# A helical minibinder against a bacterial LuxR-type domain protein

A tyrosine near the C-terminus of the target, a bacterial HTH luxR-type domain-containing protein, offered both an aromatic face for packing and a hydroxyl for hydrogen bonding. Beside it lay a hydrophobic surface bordered by acidic side chains. A 68-residue minibinder met this site mainly through its second helix, with further contacts from its first helix and loop residues.

Target sequence: MSQPTDPDRFLAQLEQHKGILYTVANAYCQRREDRGDLIQEMVVELWRAYPSFDGRAAFSTFMHRIAVNVAISVFRGESRRIRDALPIEEFGMDLAAADRVRDADSDDLHALHQLISRLDETNRALILLYLEGYGQDDIAEMIGLTATNVATRINRIKQRLQRDYAASEDFA

Starting binder: MSKKERVQAELRGLIARIKYYAEQPPSPENDAIKRELFRRVQALEMLGFLPFDDEELMEEYRRLKRQR

Predicted structure:
């Protein structure tokens, strides 16, 4: 049974876990304006889906699912929703904080982030969820693939990243 | 120090910090720090730097990962 929407609880949970949105947006968008647009789309969809959130999964898992699927949809050029559904202009997404998160990454994370940015939108989501520690079954369920397909893709991506990382180290 | 040795030292530091924050009271700030530390270790694993030679530290990391 879904509960009535509670804006204060939603905002508190959003504030607690907003780093997830920054992480996903940084992986899909290089331009600050595009990151802001993507984050706003994620928040709109999170709010729209929140009445259906029943707490069986952690809020962070709910947020990851929505964030990566919004990012996939936007990247594929699917029509964006009109931002007329909710008055969330008071939601305090701090784009400077998102930039600081990206800039604070270690040299190895920056290299990985660059390599991830060359993956297609689905494989990018897979790797982001893998980095968060989700198991292959959970990733498959979250993005609508089979567990076998996820496992195969992750292994292939690992091999590619390790090869590309070694090559960049030799070049430097 | 070799690249491998430098990364292994970084991994030890990351795992020690995960352990420290796992022992702290839960808070949004502590949870965010733990999340980022786990992401950094997982990135190094994806790049091929795990498992590493310190079996005791690897077992500690696996324990912390199961408890996250």
């Amino acid at each position: 049974m879904s509960q009535p929407t509670d804006p204060d609880r939603f905002l508190a949970q959003l504030e607690q876990h907003k780093g997830i949105l920054y992480t996903v947006a940084n992986a899909y968008c290089q331009r600050r304006e595009d990151r802001g647009d993507l984050i706003q789309e994620m928040v709109v969809e999170l709010w729209r889906a929140y009445p259906s959130f029943d707490g069986r999964a952690a809020f962070s898992t709910f947020m990851h699912r929505i964030a990566v699927n919004v990012a996939i949809s936007v990247f594929r050029g699917e029509s964006r929703r009109i931002r007329d559904a909710l008055p969330i202009e008071e939601f305090g997404m701090d784009l400077a904080a998102a930039d600081r998160v990206r800039d604070a990454d270690s040299d190895d994370l920056h290299a990985l982030h660059q390599l991830i940015s060359r993956l297609d939108e689905t494989n990018r989501a897979l790797i982001l969820l893998y980095l968060e520690g989700y198991g292959q079954d959970d990733i498959a369920e979250m993005i609508g693939l089979t567990a076998t397909n996820v496992a195969t893709r992750i292994n292939r991506i690992k091999q590619r990243l390790q090869r590309d990382y070694a090559a960049s180290e030799d070049f430097a | 120090m070799s690249k491998k040795e430098r990364v292994q030292a970084e991994l030890r530091g990351l795992i020690a910090r995960i352990k420290y924050y796992a022992e702290q009271p839960p808070s949004p700030e502590n949870d965010a720090i733990k999340r980022e530390l786990f992401r950094r270790v997982q990135a190094l694993e994806m790049l091929g730097f795990l498992p590493f030679d310190d079996e005791e530290l690897m077992e500690e990391y696996r324990r912390l990962k199961r408890q996250r």

All structures and binding effects described here were predicted by computation, and none was measured in a laboratory. Each round applied one or two swaps to the working design, the best binder up to that point, and was judged against it. Swapped residues always belong to the binder, and the residues they touch to the target.

## The contact face of helix 2

Round 1 changed Leu47 to Gln, at a helix 2 position that rested against the target's Tyr165. The modelled interface deteriorated sharply, and the swap was discarded. The variant could not be placed reliably on the target, which suggested that a polar amide was a poor substitute for leucine beside this aromatic ring.

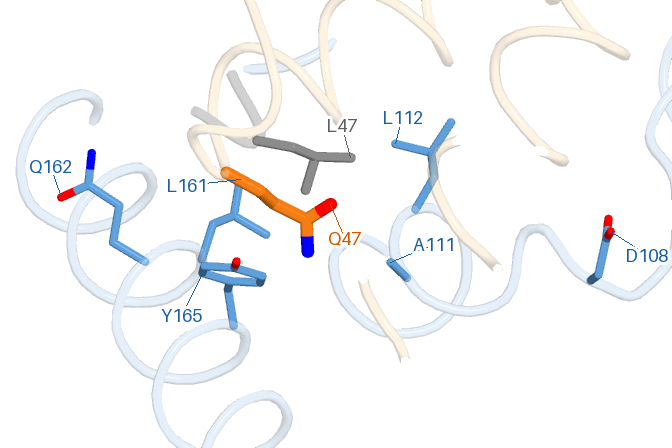
Leu47 to Gln near Leu112, Gln162 and Tyr165, with the old side chain in gray, the new one in orange and target residues in blue. Here and below, any dashes link polar atoms that lie close in one sampled model; some don't hold up in repeat predictions, and the text doesn't count them.

Round 2 combined Gln42 to Ala with Leu44 to Phe. The glutamine had touched Leu131 and hydrogen-bonded to the backbone of Tyr130, while the leucine lay against Asp108. The modelled interaction grew stronger, and both swaps entered the working design. Ala42 retained Leu131, and Phe44 reached Leu109 as well as Asp108. The binder's Arg6 and Arg40 gained salt bridges to the target's Asp108 and Asp105, and its Glu10 bonded to Ser106, although its Glu45 lost a hydrogen bond to Tyr130. A closer fit along the acidic border was a plausible cause, but neither swap could be credited alone.

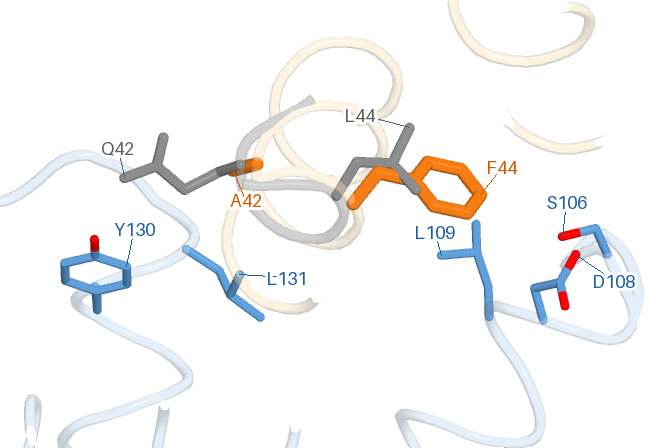
Gln42 to Ala and Leu44 to Phe beside the target's Asp108, Leu109, Tyr130 and Leu131.

In round 3 the swap was Arg35 to Ala. This helix 2 arginine lay across the target's Ile20, hydrogen-bonded to Thr23 and formed a salt bridge with Glu132. The modelled interaction became much weaker, so arginine stayed. Alanine made no lasting contact, presumably lacking both the reach and the charge to link these sequence-distant parts of the target.

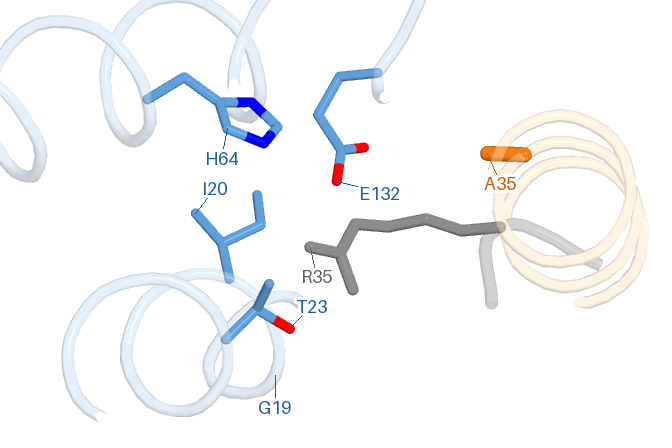
Arg35 to Ala near the target's Ile20, Thr23 and Glu132.

## Helix 1 and the flanks of the site

Round 4 paired Glu10 to Leu with Phe44 to Ile. Glu10, in helix 1, bonded to Ser106 but sat near the like charge of Asp108, and Phe44 covered Asp108 and Leu109. A large deterioration of the modelled interface ruled the pair out. Leu10 touched Ala104 and Leu109, and Ile44 kept only Leu109. New contacts arose around the target's Arg100, Val101 and Asp103, but the binder's Arg35 left Ile20 and Thr23, a loss that may have outweighed them.

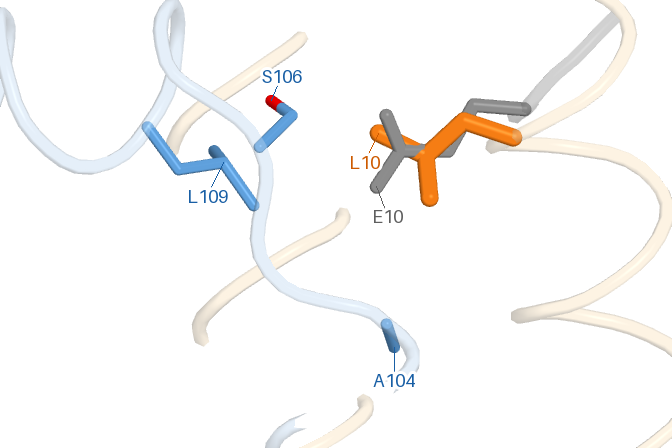
Glu10 to Leu near the target's Ala104, Ser106 and Leu109.

Pro28 to Phe and Arg35 to Lys followed in round 5. The proline, early in helix 2, touched the target's Gln16, and the arginine held Ile20, Thr23 and Glu132. The modelled interaction weakened, and neither swap was kept. Phe28 still met Gln16, whereas Lys35 only grazed the target's Ser60. Positive charge alone apparently could not replace arginine's longer, branched hydrogen-bonding group.

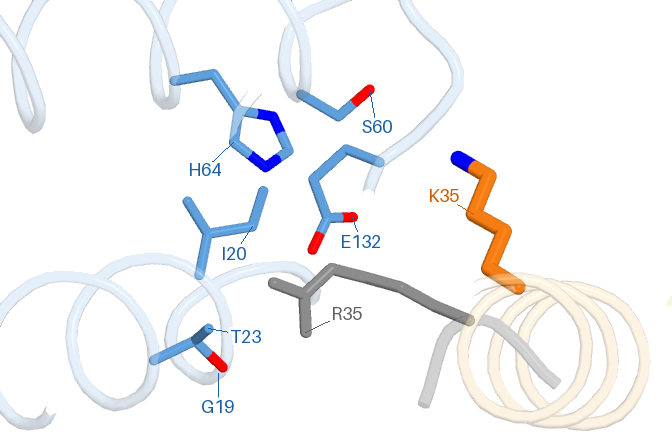
Arg35 to Lys among the target's Ile20, Thr23, Ser60 and Glu132.

Round 6 changed Arg39 to Lys and Phe49 to Met. Arg39, in helix 2, lay against Glu132 in a salt bridge, and Phe49, in the following loop, contacted Tyr165. The pair was rejected after the modelled interface deteriorated markedly. Lys39 preserved the bridge and touched Leu131, while Met49 reached Tyr165 and Phe171. These contacts did not explain so large a decline, though peripheral ones with the target's Gln16, Ser106 and Glu169 disappeared.

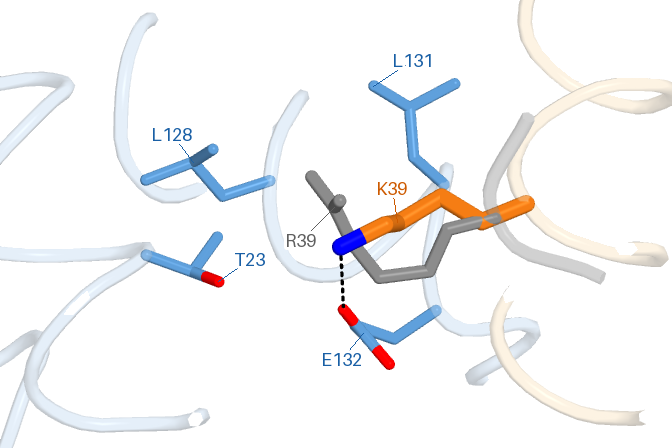
Arg39 to Lys beside the target's Leu131 and Glu132.

Round 7 brought together Lys3 to Arg and Leu47 to Pro. Lys3, in helix 1, rested on Tyr165 and Glu169, and Leu47 on Leu112 and Tyr165. The modelled interaction was far weaker, and the working design stood. The binder shifted, leaving Arg3 barely in reach of Asp108 and Pro47 against Gln162 and Tyr165 but away from Leu112. Proline may have distorted the helix and, like glutamine earlier, failed to supply leucine's nonpolar bulk, although the Lys3 swap could also have contributed.

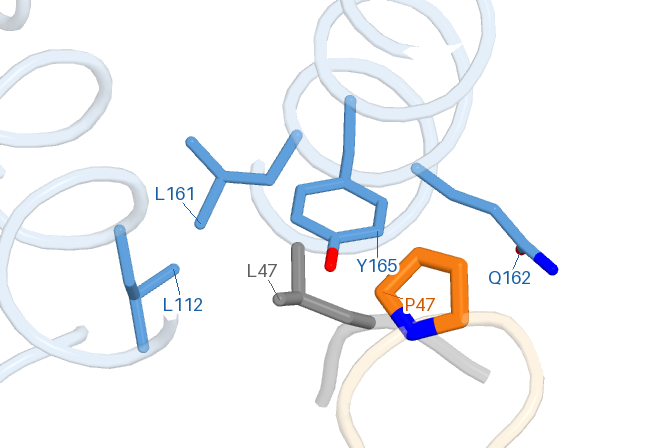
Leu47 to Pro near the target's Leu112, Leu161, Gln162 and Tyr165.

Round 8 tested Val7 to Ile, at a helix 1 position that only brushed Asp108 and Tyr165. The modelled interface was essentially unchanged, and valine was retained. Isoleucine settled against Asp108, but an extra methylene beside a carboxylate probably offered little.

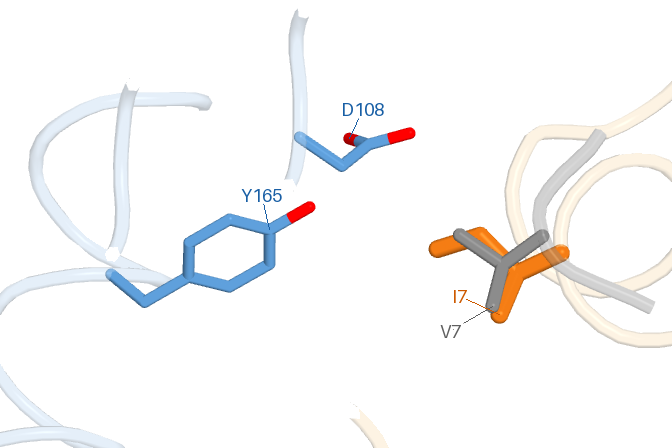
Val7 to Ile near the target's Asp108 and Tyr165.

## The acidic border and Leu131

In round 9, Ala42 to Lys accompanied Phe44 to Lys, replacing the contact with Leu131 and the ring over Asp108 and Leu109. The modelled interaction got weaker, and both were dropped. Lys42 lay along Tyr130 and Leu131, and Lys44 formed a salt bridge with Asp108 but left Leu109. The binder's Arg6 and Arg40 lost their bridges, and Glu10 its bond to Ser106, so the new ion pair seemed to cost more than it supplied.

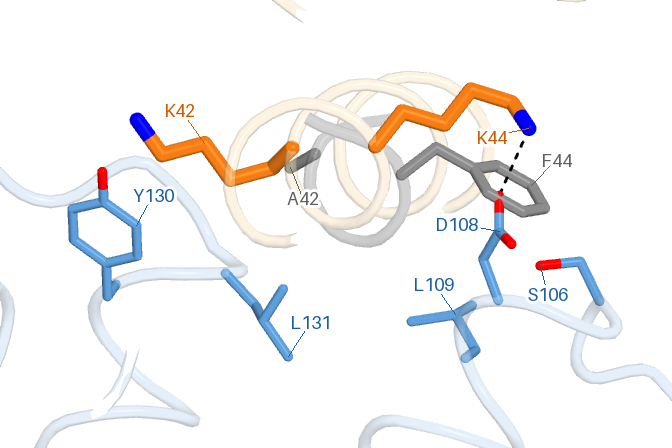
Phe44 to Lys and Ala42 to Lys beside the target's Asp108, Leu109, Tyr130 and Leu131.

Round 10 made the swaps Arg40 to Asp and Arg68 to Tyr. Arg40, in helix 2, paired with Asp105 and touched Leu109, while the C-terminal Arg68 hydrogen-bonded to the backbone of Glu132. The modelled interface deteriorated, and both arginines remained. Asp40 kept Leu109 but brought a like charge close to Asp105, and Tyr68 found no stable partner. Either the repulsion or the missing hydrogen bond could have been responsible.

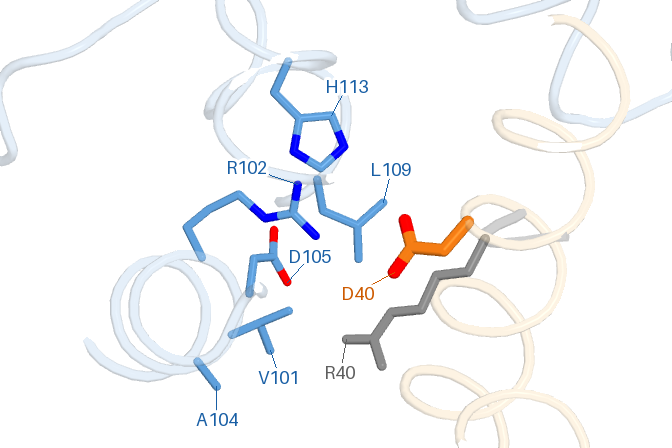
Arg40 to Asp near the target's Asp105 and Leu109.

Ala42 to Asp, in round 11, altered the small side chain resting on Leu131. The result was a much weaker modelled interaction, and alanine was kept. Asp42 scarcely reached Leu131. Although the binder's Glu45 gained bonds to the target's Tyr130 and Lys158, its Arg35 slipped off Ile20 and Thr23. A carboxylate was probably costly to strip of water beside leucine, and may have unsettled the neighbouring contacts.

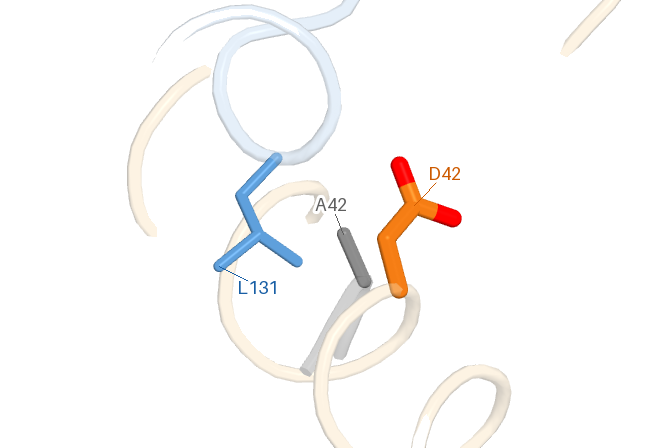
Ala42 to Asp beside the target's Leu131.

Round 12 changed Glu10 to Ala, removing both the hydrogen bond to Ser106 and the like charge near Asp108. The modelled interface deteriorated, so the swap was set aside. Ala10 touched Asp105 instead. Relieving the apparent repulsion was not enough, perhaps because glutamate also helped organise the nearby charged side chains.

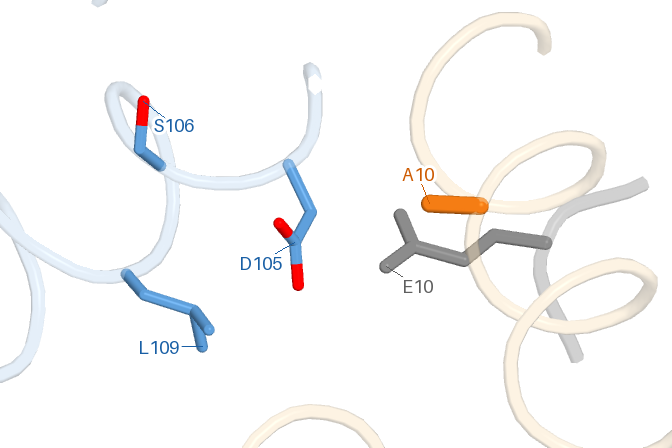
Glu10 to Ala near the target's Asp105, Ser106 and Leu109.

## The surface around Tyr130

Round 13 introduced Met46 to Val in helix 2. The methionine spread over Ile127, Tyr130, Leu131, Lys158 and Leu161, and its backbone hydrogen-bonded to Gln162. The modelled interface improved, and valine was carried forward. Val46 kept Ile127, Tyr130, Lys158 and the backbone bond. The binder's Glu45 now lay against Tyr130, hydrogen-bonded to it and paired with Lys158, while its Glu10 released Ser106. The shorter side chain may have let the helix seat more closely.

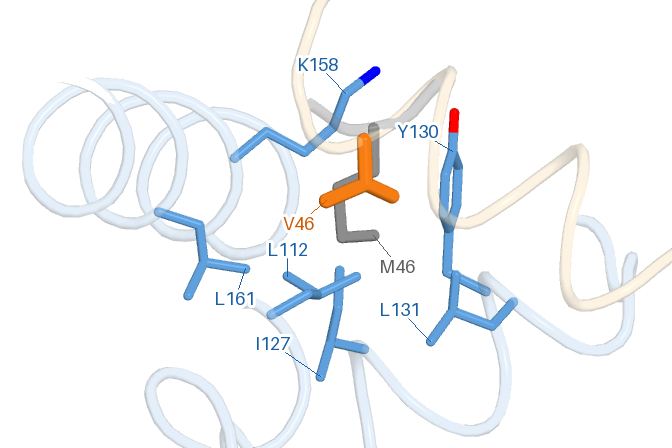
Met46 to Val among the target's Ile127, Tyr130, Leu131, Lys158 and Leu161.

Round 14 applied Glu45 to Pro to that neighbouring helix residue, with its bonds to Tyr130 and Lys158. The modelled interaction weakened greatly, and glutamate stayed. Pro45 only skimmed Gln162, the binder moved, and its Phe44 came away from Asp108 and Leu109. Proline removed the carboxylate and a backbone hydrogen-bond donor at once, so lost pairing and a disturbed helix were both likely causes.

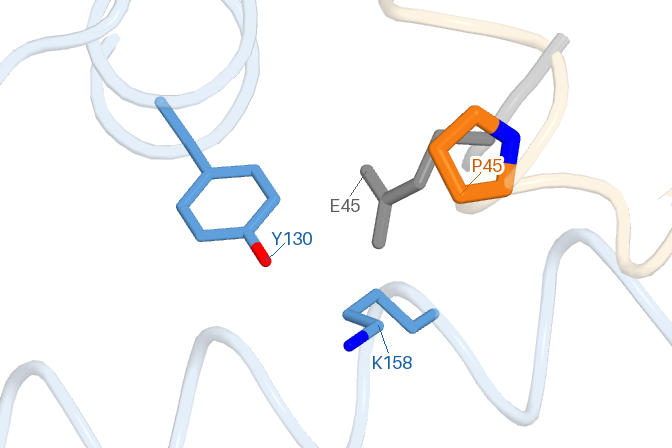
Glu45 to Pro beside the target's Tyr130 and Lys158.

Round 15 joined Arg39 to Leu with Ala43 to Gly. Arg39 held its salt bridge with Glu132, and Ala43, a helical turn along, lightly touched Leu109, Leu112 and Leu131. The modelled interaction strengthened, and the working design took both swaps. Leu39 lay against Leu131 and Glu132, while Gly43 remained a marginal contact. The bridge was thus dispensable in this combination. Nonpolar cover for Leu131 may have compensated, or glycine may have allowed a closer approach.

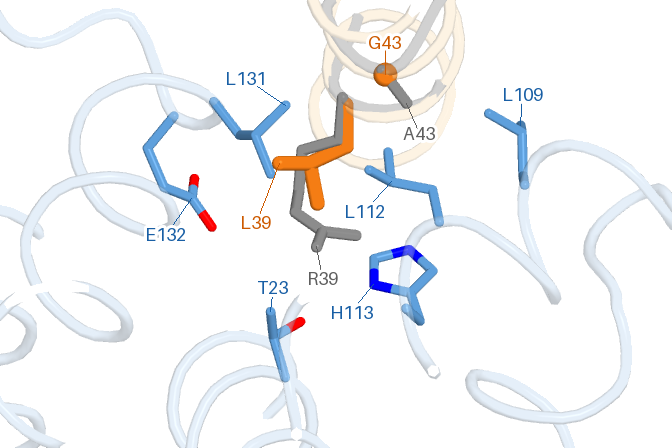
Arg39 to Leu and Ala43 to Gly near the target's Leu109, Leu112, Leu131 and Glu132.

## Asp108 and the binder's outer contacts

Round 16 combined Glu10 to Arg with Glu36 to Leu. Glu10 still sat close to Asp108, and Glu36, in helix 2, just reached Val101. The modelled interface deteriorated severely, and neither swap survived. Arg10 merely grazed Asp105, Leu36 had no persistent partner, and the binder's Arg6 lost its bridge to Asp108. An arginine one turn from Arg6 may have repelled it without forming an ion pair of its own.

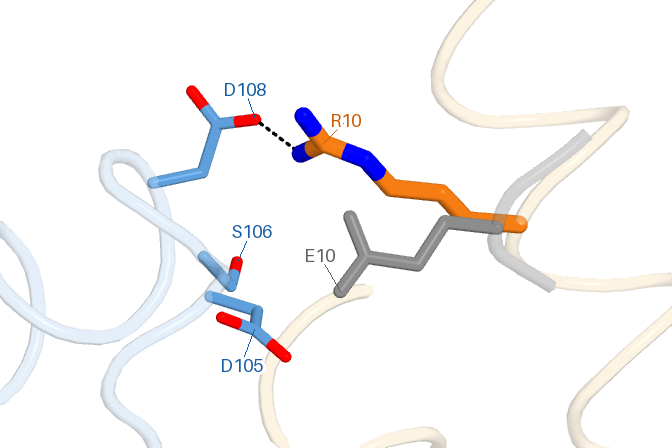
Glu10 to Arg near the target's Asp105, Ser106 and Asp108.

Arg6 to Gln and Phe44 to Pro made up round 17, replacing the helix 1 salt bridge to Asp108 and the contact with Leu109. The modelled interaction became far weaker, and the pair was discarded. No dependable binding arrangement emerged. Proline within the main contact helix was a likely cause, though its effect could not be separated from the loss of charge.

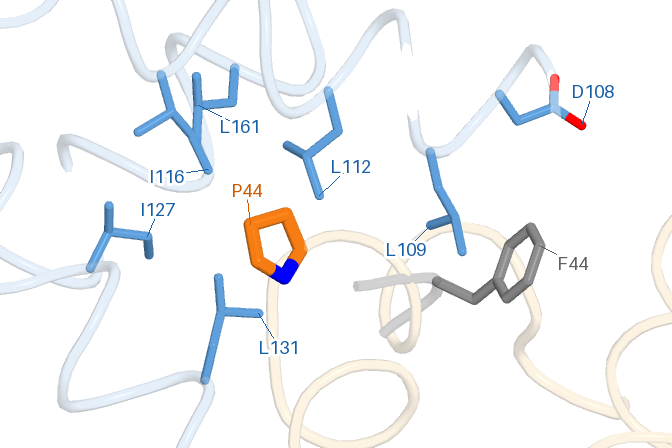
Phe44 to Pro, superimposed on the working design, near the target's Asp108, Leu109 and Leu112.

Round 18 changed Arg68 to Trp, at the terminal residue bonded to the backbone of Glu132. The modelled interface deteriorated greatly, and arginine was retained. Like tyrosine before it, tryptophan made no sustained contact. The binder's Pro28 left the target's Gln16, and its Arg35 exchanged Ile20 and Thr23 for Thr61. The terminal arginine may therefore have helped hold this flank in register.

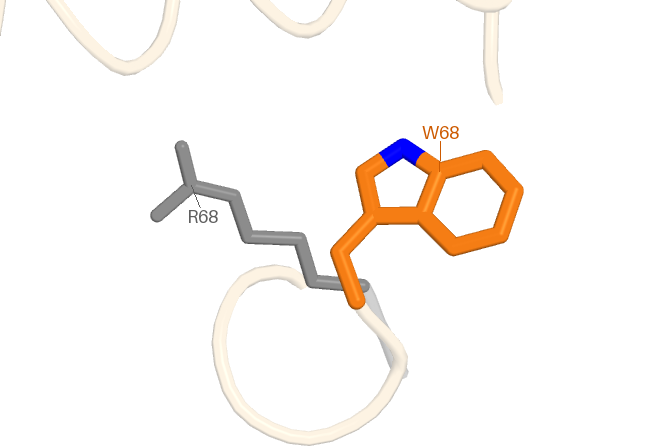
Arg68 to Trp, with the earlier binder superimposed on the variant and no target residue near enough to draw.

## What the target asks of a binder

The best design came from round 15, and its confidently modelled interface was greatly improved over the start. It carried Arg39 to Leu, Gln42 to Ala, Ala43 to Gly, Leu44 to Phe and Met46 to Val.

Final binder: MSKKERVQAELRGLIARIKYYAEQPPSPENDAIKRELFLRVAGFEVLGFLPFDDEELMEEYRRLKRQR

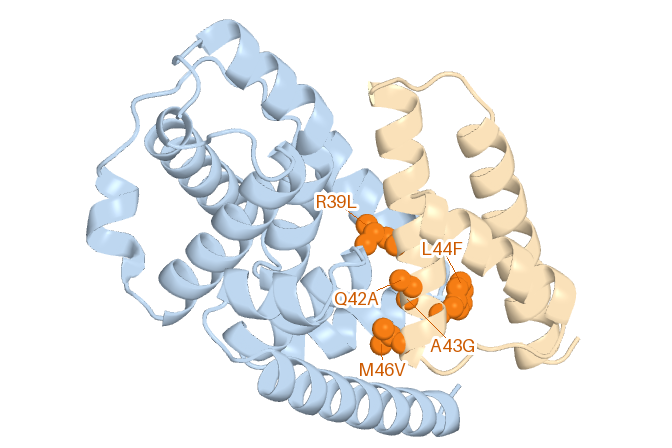
The final complex, with the target in pale blue, the binder in pale orange and side chains that differ from the start as orange spheres.

The predictions favored an intact second helix with a nonpolar face. On the binder, this meant leucine at 47 against the target's Leu112 and Tyr165, compact valine at 46 against Ile127 and Tyr130, and a small, uncharged residue at 42 beside Leu131. Phe44 over Leu109, and Leu39 with Gly43, also belonged to the preferred face, though they were only tested in paired swaps.

Around that face, the predictions favored specific polar partners. The binder's Arg35 linked the target's Ile20, Thr23 and Glu132, its Glu45 met Tyr130 and Lys158, and its Arg68 reached the Glu132 backbone. Its Lys3, Arg6 and Arg40 complemented the target's Glu169, Asp108 and Asp105, with less direct evidence for each. Glutamate remained preferable at binder position 10 despite the acidic surroundings.

The models disfavored proline at binder positions 44, 45 and 47, glutamine at 47, aspartate at 42, shorter side chains at 35 and aromatic ones at 68. New contacts, even salt bridges, did not improve the predicted interaction when established ones were displaced to make them.